Scientist: The target is the TonB C-terminal domain-containing protein from Stenotrophobium rhamnosiphilum: MLAVACAANNRSAWTDSNGYSYWTDKNGVVHDDRSACRRNKEINEGFETARSMLTDATDRESNEASIKLVMISLVIKGSGDFEDVKVLSSSLKSDEALAKVVNIVSKVKMKPVDCGDFTVPRYPLRFVYK

The starting binder is a 91-residue minibinder: MITYKLKFVDTYEEDDDDDDNEIYDYYFFEITIDGVVWEADVMKDEEGKLQIIAKNNGSSLSFNDEEGKSDIEKKLVSVIKKAIAEYEAEQ

Predicted starting complex, target first:
């Protein structure tokens, strides 16, 4: 898409084809999310595509209502593939459950972007069991 | 002596099949209590409730801020609540 018409439209906010968010204030100054090759909201949506599989795979490590956390690191490739998934800390008791979590997360795929790889140094996976 | 350093903060959103998305704050602290260094991963929900994983060289503890707690867990909760309040007051 050619961007010439976007500048002329004088819109208060928009997202380009690479997922970067922009807005224009009342003085015509364009602002952007300067951190946003991979926006946190899009990363969260990527993880949510695996939510039911992750819940099933952790096998309700407690028969009681509880909240469990698994802290991970990973690299999100420009292609959208998740790689180098590592567990940093966990409230899960089972090594088998953790291995399933890593496997499921490693299969998540996000939309490609042009800005290369994006390191997520700490991401909280929260599981609620009822 | 108790000191802390906030090393990482993020906000994320969980999708809920039946309701609006929930928003959570994540904090990562390094906390020193009487010479022992703890790394603490903290999730705070919209009601302000905390879920905590705290690790040192020999232990990994998982607890929340609502249950009866050991002496070290009580100290960690107290430090974490203070640290979060200080961070949020500066935002």
């Amino acid at each position: 898409m050619l961007a010439v018409a976007c500048a002329a439209n004088n819109r208060s906010a928009w997202t380009d084809s690479n997922g970067y968010s922009y807005w224009t204030d009342k003085n015509g100054v364009v602002h952007d999310d300067r951190s946003a090759c991979r926006r946190n909201k899009e990363i969260n949506e990527g993880f949510e595509t695996a939510r039911s599989m992750l819940t099933d795979a952790t096998d309700r490590e407690s028969n009681e209502a509880s909240i469990k956390l698994v802290m991970i690191s990973l690299v999100i490739k420009g292609s959208g593939d998740f790689e180098d998934v590592k567990v940093l800390s966990s409230s899960l008791k089972s090594d088998e459950a953790l291995a399933k979590v890593v496997n499921i997360v490693s299969k998540v795929k996000m939309k490609p972007v042009d800005c290369g790889d994006f390191t997520v140094p700490r991401y909280p996976l929260r599981f609620v069991y009822k | 002596m108790i000191t802390y350093k906030l090393k990482f903060v993020d906000t994320y959103e969980e999708d809920d099949d039946d309701d609006d998305n929930e928003i959570y704050d994540y904090y990562f602290f390094e906390i020193t209590i009487d010479g022992v260094v703890w790394e603490a991963d903290v999730m705070k929900d919209e009601e302000g409730k905390l879920q905590i994983i705290a690790k040192n060289n020999g232990s990994s503890l998982s607890f929340n801020d609502e249950e009866g707690k050991s002496d070290i867990e009580k100290k960690l909760v107290s430090v974490i609540k203070k640290a979060i309040a200080e961070y949020e007051a500066e935002q």

Where do they meet?

Colleague: The binder's strands cover a target surface that includes Leu69, Met71, Ser89 to Ser91, and Arg122 to Arg126, with helical Glu48 and Arg51 nearby. All structures and effects on binding here are computed, and none is tested experimentally. Each design is compared with the parent sequence, the best so far.

Scientist: Binder Ile53 rests against target Leu69 and Ser89 to Ser91. Does I53T improve the modeled fit?

Colleague: No, predicted binding worsens, so Ile53 stays. No reliable pose emerges; smaller, polar threonine probably covers Leu69 poorly.

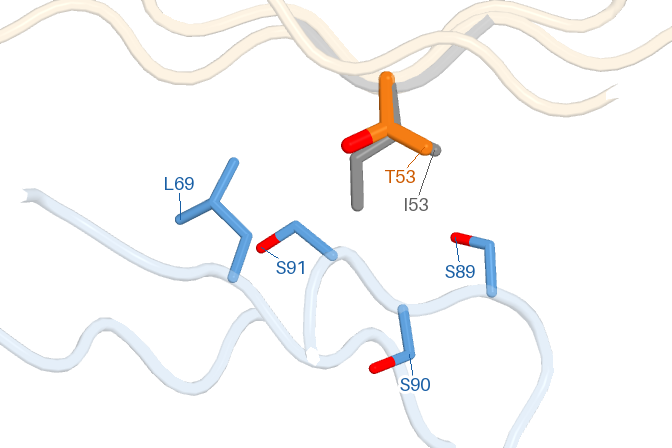
I53T on the parent's pose beside target Leu69 and Ser89 to Ser91, with the old side chain gray, the new orange and target residues blue. Here and below, any dashes link polar atoms that lie close in one sampled model; the text counts only contacts that most of the models share.

Scientist: Binder Val9 has no stable target contact. Does V9A leave predicted affinity intact?

Colleague: It actually increases, making this the parent sequence. The pose shifts, but alanine makes no lasting contact either, so the gain is unexplained.

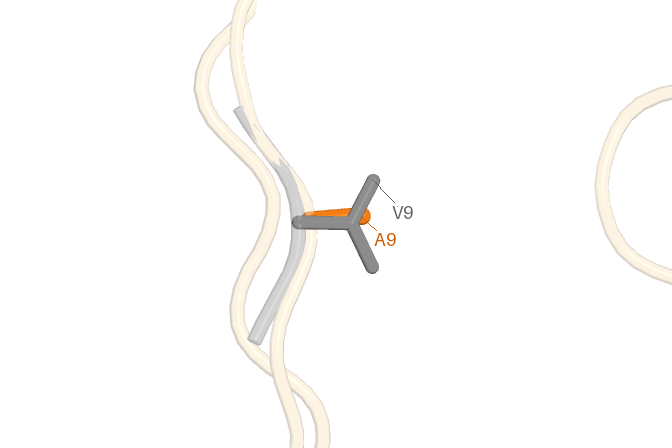
V9A with the old binder overlaid on the new pose and no target residue close enough to draw.

Scientist: How would binding shift with E22W+D41L? Binder Glu22 has no steady partner, while Asp41 touches target Met71, hydrogen-bonds to Ser89 and forms a salt bridge with Arg122.

Colleague: It is predicted to weaken, so neither is kept. Trp22 finds no partner, and Leu41 meets target Leu69 and Met71. Losing both of aspartate's polar bonds plausibly outweighs that hydrophobic contact.

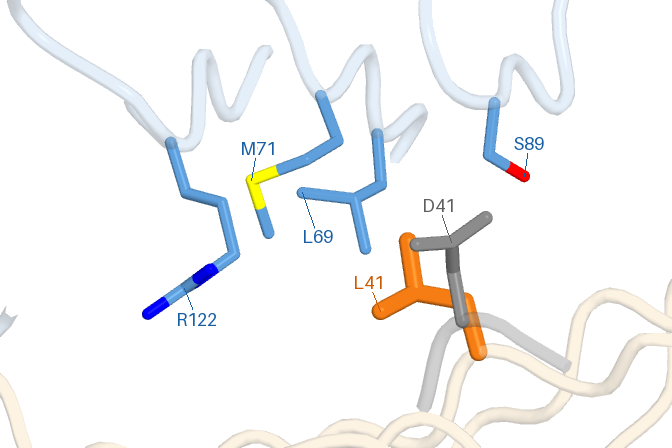
D41L among target Leu69, Met71, Ser89 and Arg122.

Scientist: Binder Thr11 touches target Asn9, and Tyr12 lies against target Tyr123 and Pro124. Does T11I+Y12I improve complementarity?

Colleague: Yes, predicted binding improves, and both carry forward. Ile12 keeps the same partners, while Ile11 meets target Arg11, which also pairs with binder Asp25. Isoleucine suits strands and may seat this one better.

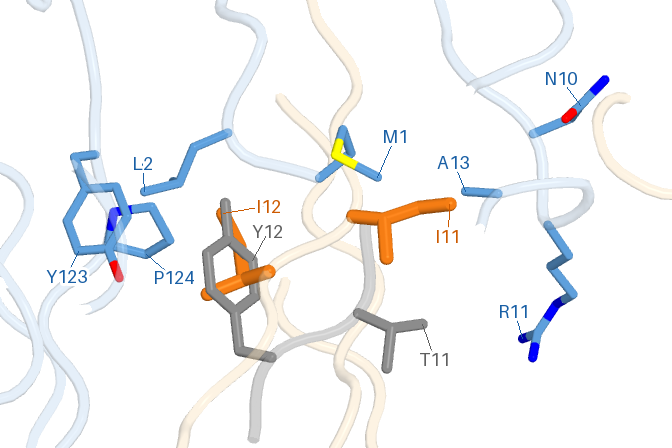
T11I+Y12I near target Arg11, Tyr123 and Pro124.

Scientist: Does affinity survive A9P+I12F+E88R? Of these binder residues, only Ile12 has steady partners, target Tyr123 and Pro124.

Colleague: No, predicted affinity drops sharply, and the parent stands. Pro9 and Phe12 merely graze target Ala13 and Asn44 respectively, and Arg88 finds nothing. Proline may distort the strand, though the replacements aren't separated.

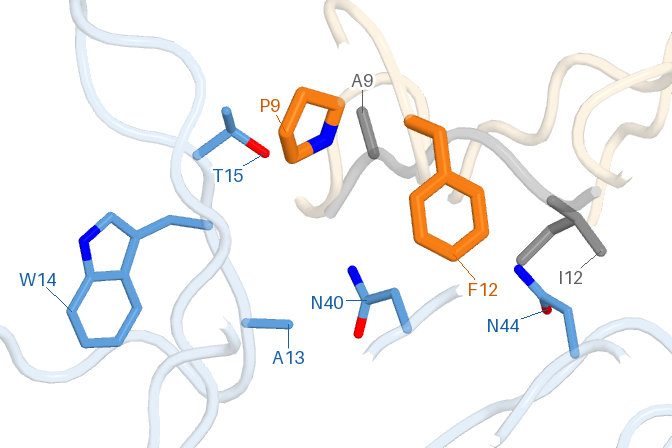
I12F and A9P near target Ala13 and Asn44, with the old binder overlaid on the new pose.

Scientist: What would I12Y alone do, restoring the binder's tyrosine against target Tyr123 and Pro124?

Colleague: Binding would likely weaken, so Ile12 stays. Tyrosine reaches both partners, but binder Ile11 loses target Arg11 and binder Glu14 loses packing with Arg126. The larger ring seems to unsettle its neighbors.

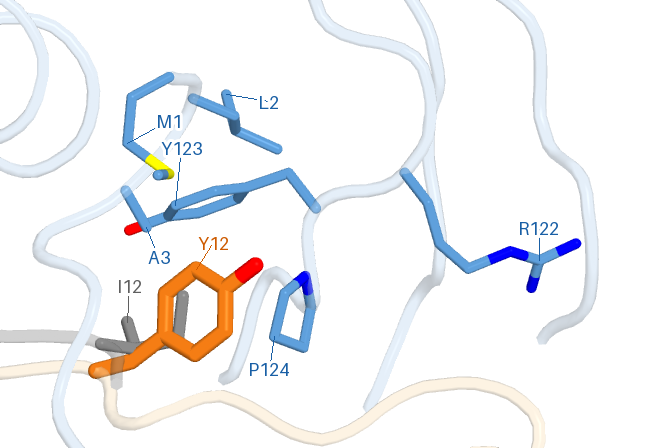
I12Y beside target Tyr123 and Pro124.

Scientist: Does F8Q+D41E+M43Q improve the fit? Binder Phe8 brushes target Arg122, Asp41 engages Met71, Ser89 and Arg122, and Met43 covers Leu69, Pro124 and Arg126.

Colleague: No, predicted binding is far worse, and all are dropped. The pose is uncertain. Two hydrophobic side chains turn polar and the acid lengthens; any could be responsible.

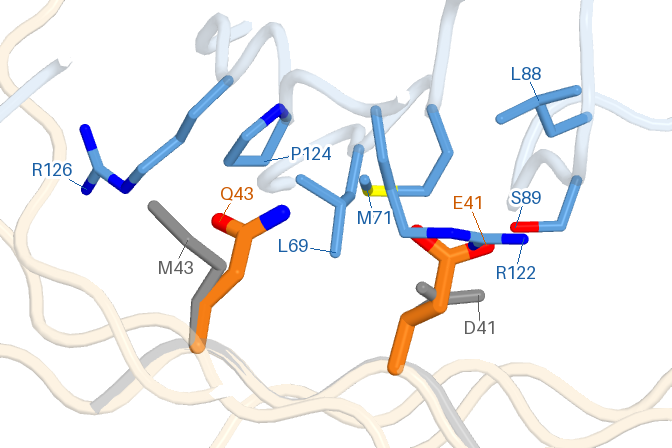
D41E and M43Q on the parent's pose near target Leu69, Met71, Ser89, Arg122 and Pro124.

Scientist: Binder Glu14 forms salt bridges with target Arg51 and Arg126, and Met43 covers Leu69, Pro124 and Arg126. Does E14D+M43W preserve affinity?

Colleague: No, predicted affinity falls steeply, and the parent remains. Without a trustworthy pose, I can only suggest that aspartate is too short or tryptophan too bulky.

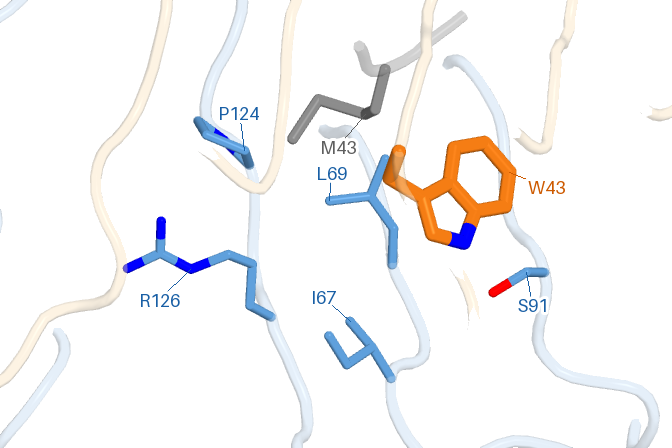
M43W near target Leu69, Pro124 and Arg126.

Scientist: How would binding respond to F8E+E88A? Binder Phe8 skims target Arg122, and Glu88 has no regular contact.

Colleague: It would probably weaken, so both are discarded. Ala88 finds no partner, and Glu8 only brushes Arg122, forming no salt bridge. Binder Ile11 and Asp25 lose target Arg11, suggesting the ring helped position this edge.

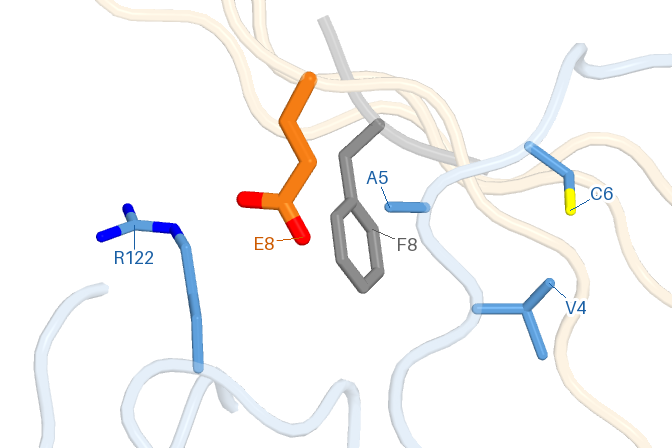
F8E near target Ala5, Cys6 and Arg122.

Scientist: Binder Phe28 lies against target Arg122. Does F28L improve complementarity?

Colleague: No, predicted binding worsens greatly, so Phe28 stays. Leucine still touches Arg122 and binder Glu39 gains a salt bridge there, but binder Ile12 loses target Tyr123. An aromatic face probably suits arginine's flat, charged group better.

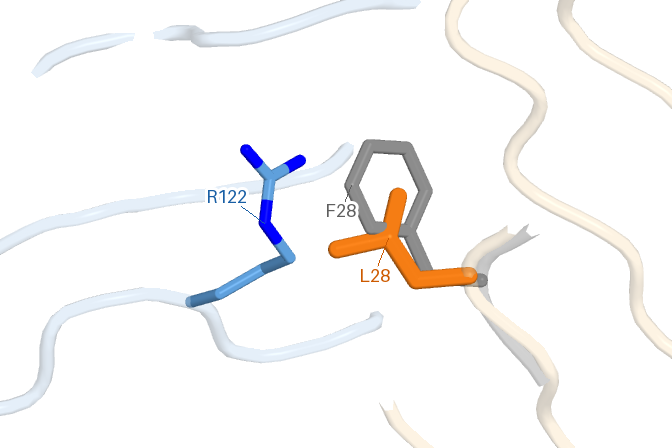
F28L beside target Arg122.

Scientist: Does E88I+E90D leave affinity intact? In the binder's helix, Glu88 has no steady partner and Glu90 grazes target Lys26.

Colleague: Yes, predicted affinity is about the same, and the parent is retained. Neither new residue holds a contact, so both positions seem peripheral. Binder Asp25 loses its bridge to target Arg11 at little apparent cost.

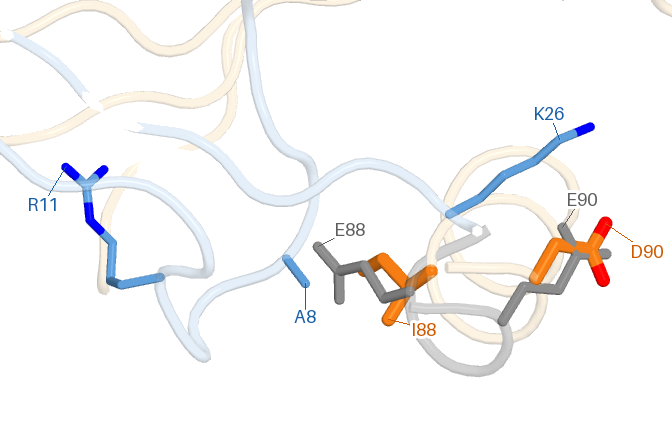
E88I+E90D near target Ala8, Arg11 and Lys26.

Scientist: What happens with F8K, at the binder ring that brushes target Arg122?

Colleague: Binding is expected to weaken greatly, so Phe8 stays. Lysine hydrogen-bonds to the Arg122 backbone, but binder Glu14 and Asp15 lose packing with target Arg126 and Glu48. Losing the ring may matter, and a positive charge beside arginine could add to the cost.

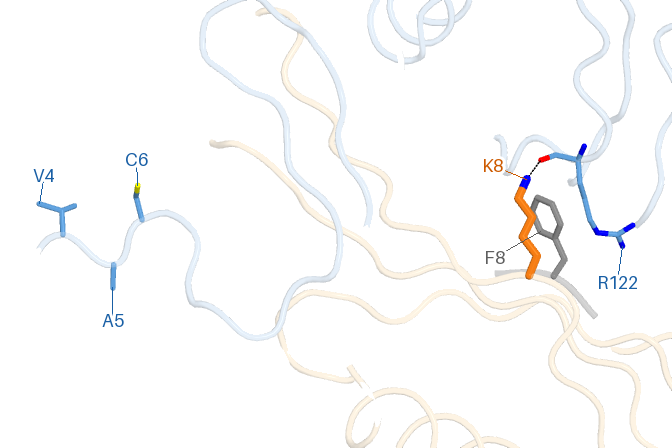
F8K near target Ala5, Cys6 and Arg122.

Scientist: Does F8Y+A9Y+D17E improve the fit? Binder Phe8 skims target Arg122; Ala9 and Asp17 lack steady partners.

Colleague: Yes, predicted binding improves, giving a new parent sequence. Tyr8 settles against target Pro121 and Arg122, Tyr9 against Cys6 and Ala7, and Glu17 stays free. The rings plausibly broaden the interface, though no replacement can be credited alone.

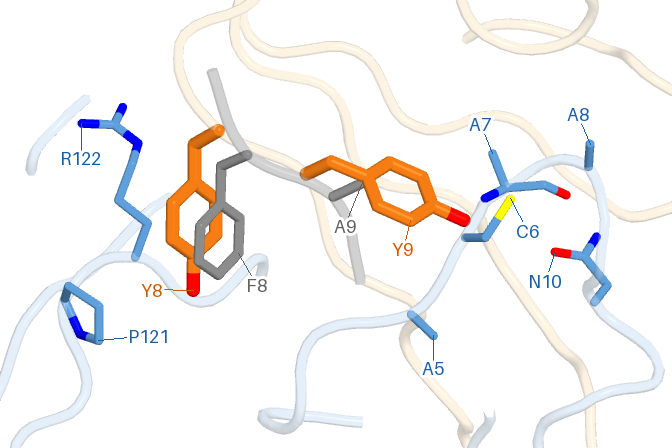
F8Y and A9Y beside target Cys6, Ala7, Pro121 and Arg122.

Scientist: Does affinity hold with I12M+E14D+S62G? Binder Ile12 touches target Tyr123 and Pro124, Glu14 bridges Arg51 and Arg126, and Ser62 meets Ser91.

Colleague: No, predicted affinity drops heavily, and none is kept. No dependable pose appears, as with the earlier Asp14 design. That makes the shorter acid a suspect, without isolating it.

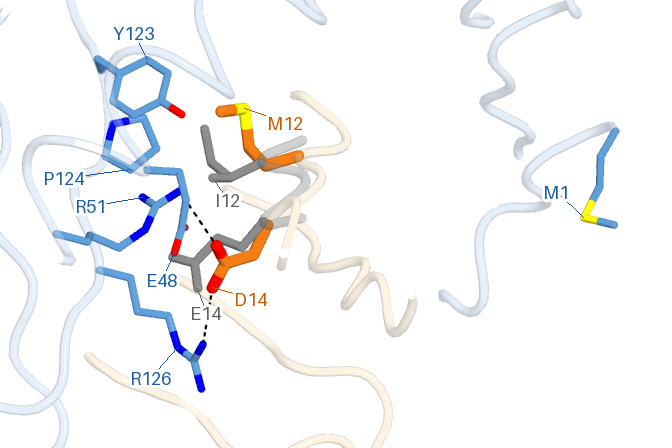
E14D and I12M near target Arg51, Tyr123, Pro124 and Arg126.

Scientist: How would I12V+Y27G+I53L shift binding? Binder Ile12 meets target Tyr123 and Pro124, Tyr27 has no stable target contact, and Ile53 covers Leu69 and Ser89 to Ser91.

Colleague: It would likely weaken greatly, so the parent stands. Leu53 keeps those contacts, but Val12 only grazes target Met1, and binder Tyr8 loses its partners. Valine may be too small, or Gly27, still without target contact, may loosen the binder's sheet.

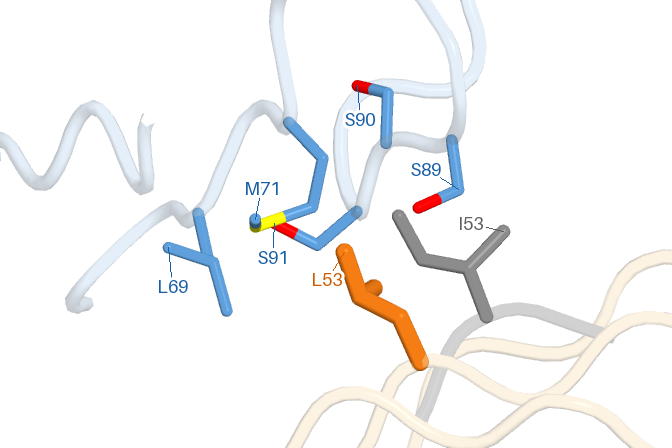
I53L beside target Leu69 and Ser89 to Ser91.

Scientist: Binder Tyr8 rests on target Pro121 and Arg122, and Glu14 pairs with Arg51 and Arg126. Does Y8I+E14L improve complementarity?

Colleague: No, predicted binding worsens, and both are dropped. Ile8 holds no contact, and Leu14 just brushes the arginines. The missing ring and salt bridges could both contribute.

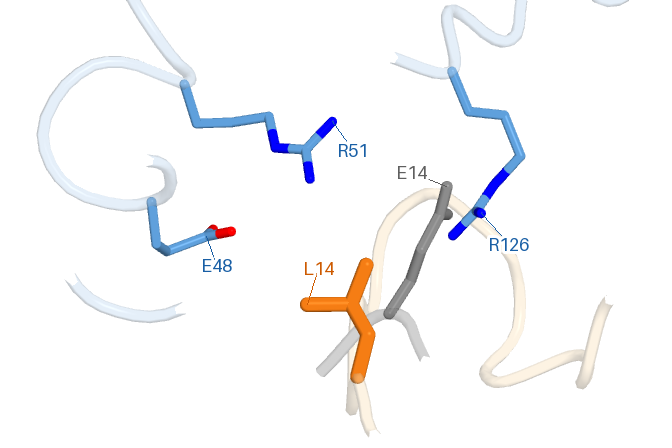
E14L near target Glu48, Arg51 and Arg126.

Scientist: Binder Tyr26 touches target Met71, Arg122 and Pro124, hydrogen-bonding to Arg122. Does Y26N leave affinity intact?

Colleague: Yes, predicted affinity is essentially unchanged, though Tyr26 is retained. Asparagine still touches Pro124 and hydrogen-bonds to the Arg122 backbone, which may offset the lost ring.

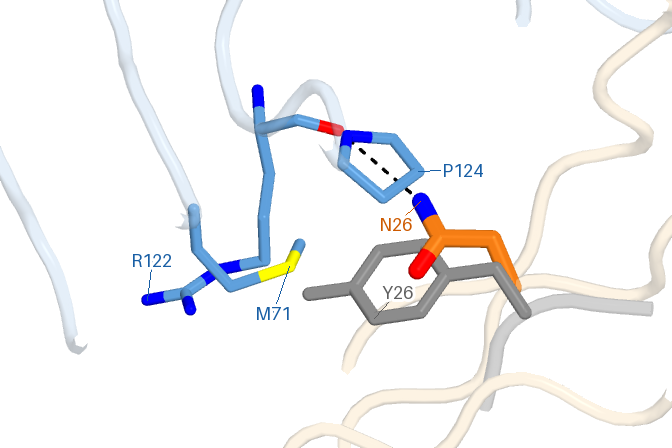
Y26N near target Met71, Arg122 and Pro124.

Scientist: Which design is best overall?

Colleague: The one carrying F8Y+V9Y+T11I+Y12I+D17E relative to the start, with far better predicted binding and a confidently modeled interface: MITYKLKYYDIIEEDDEDDDNEIYDYYFFEITIDGVVWEADVMKDEEGKLQIIAKNNGSSLSFNDEEGKSDIEKKLVSVIKKAIAEYEAEQ

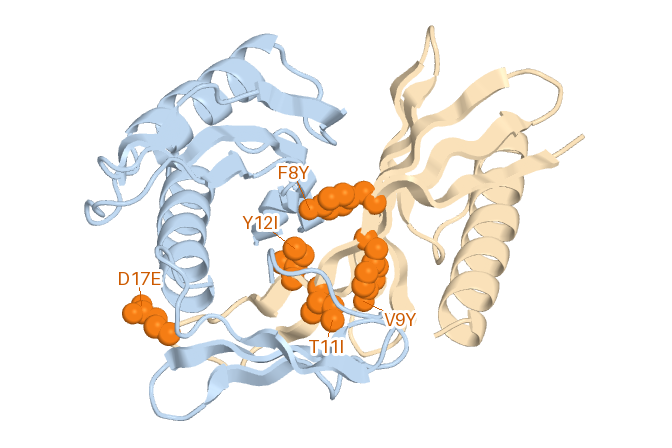
The final complex, with the target pale blue, the binder pale orange and side chains differing from the start as orange spheres.

Scientist: What does this target want from a binder?

Colleague: The predictions favor aromatic rings at binder positions 8 and 28 against target Arg122, and isoleucines at 12 against Tyr123 and Pro124 and at 53 against Leu69. Single replacements support those choices.

Evidence from combined replacements is less certain. It favors binder Glu14 between target Arg51 and Arg126, Asp41 by Ser89 and Arg122, Met43 over Leu69 and Pro124, and Tyr9 against Cys6 and Ala7. Binder positions 26, 88 and 90 appear more tolerant.

The models argue against charge at binder position 8, tyrosine at 12, leucine at 28 and threonine at 53, and more tentatively against shortening Glu14 or putting proline or glycine into the strands.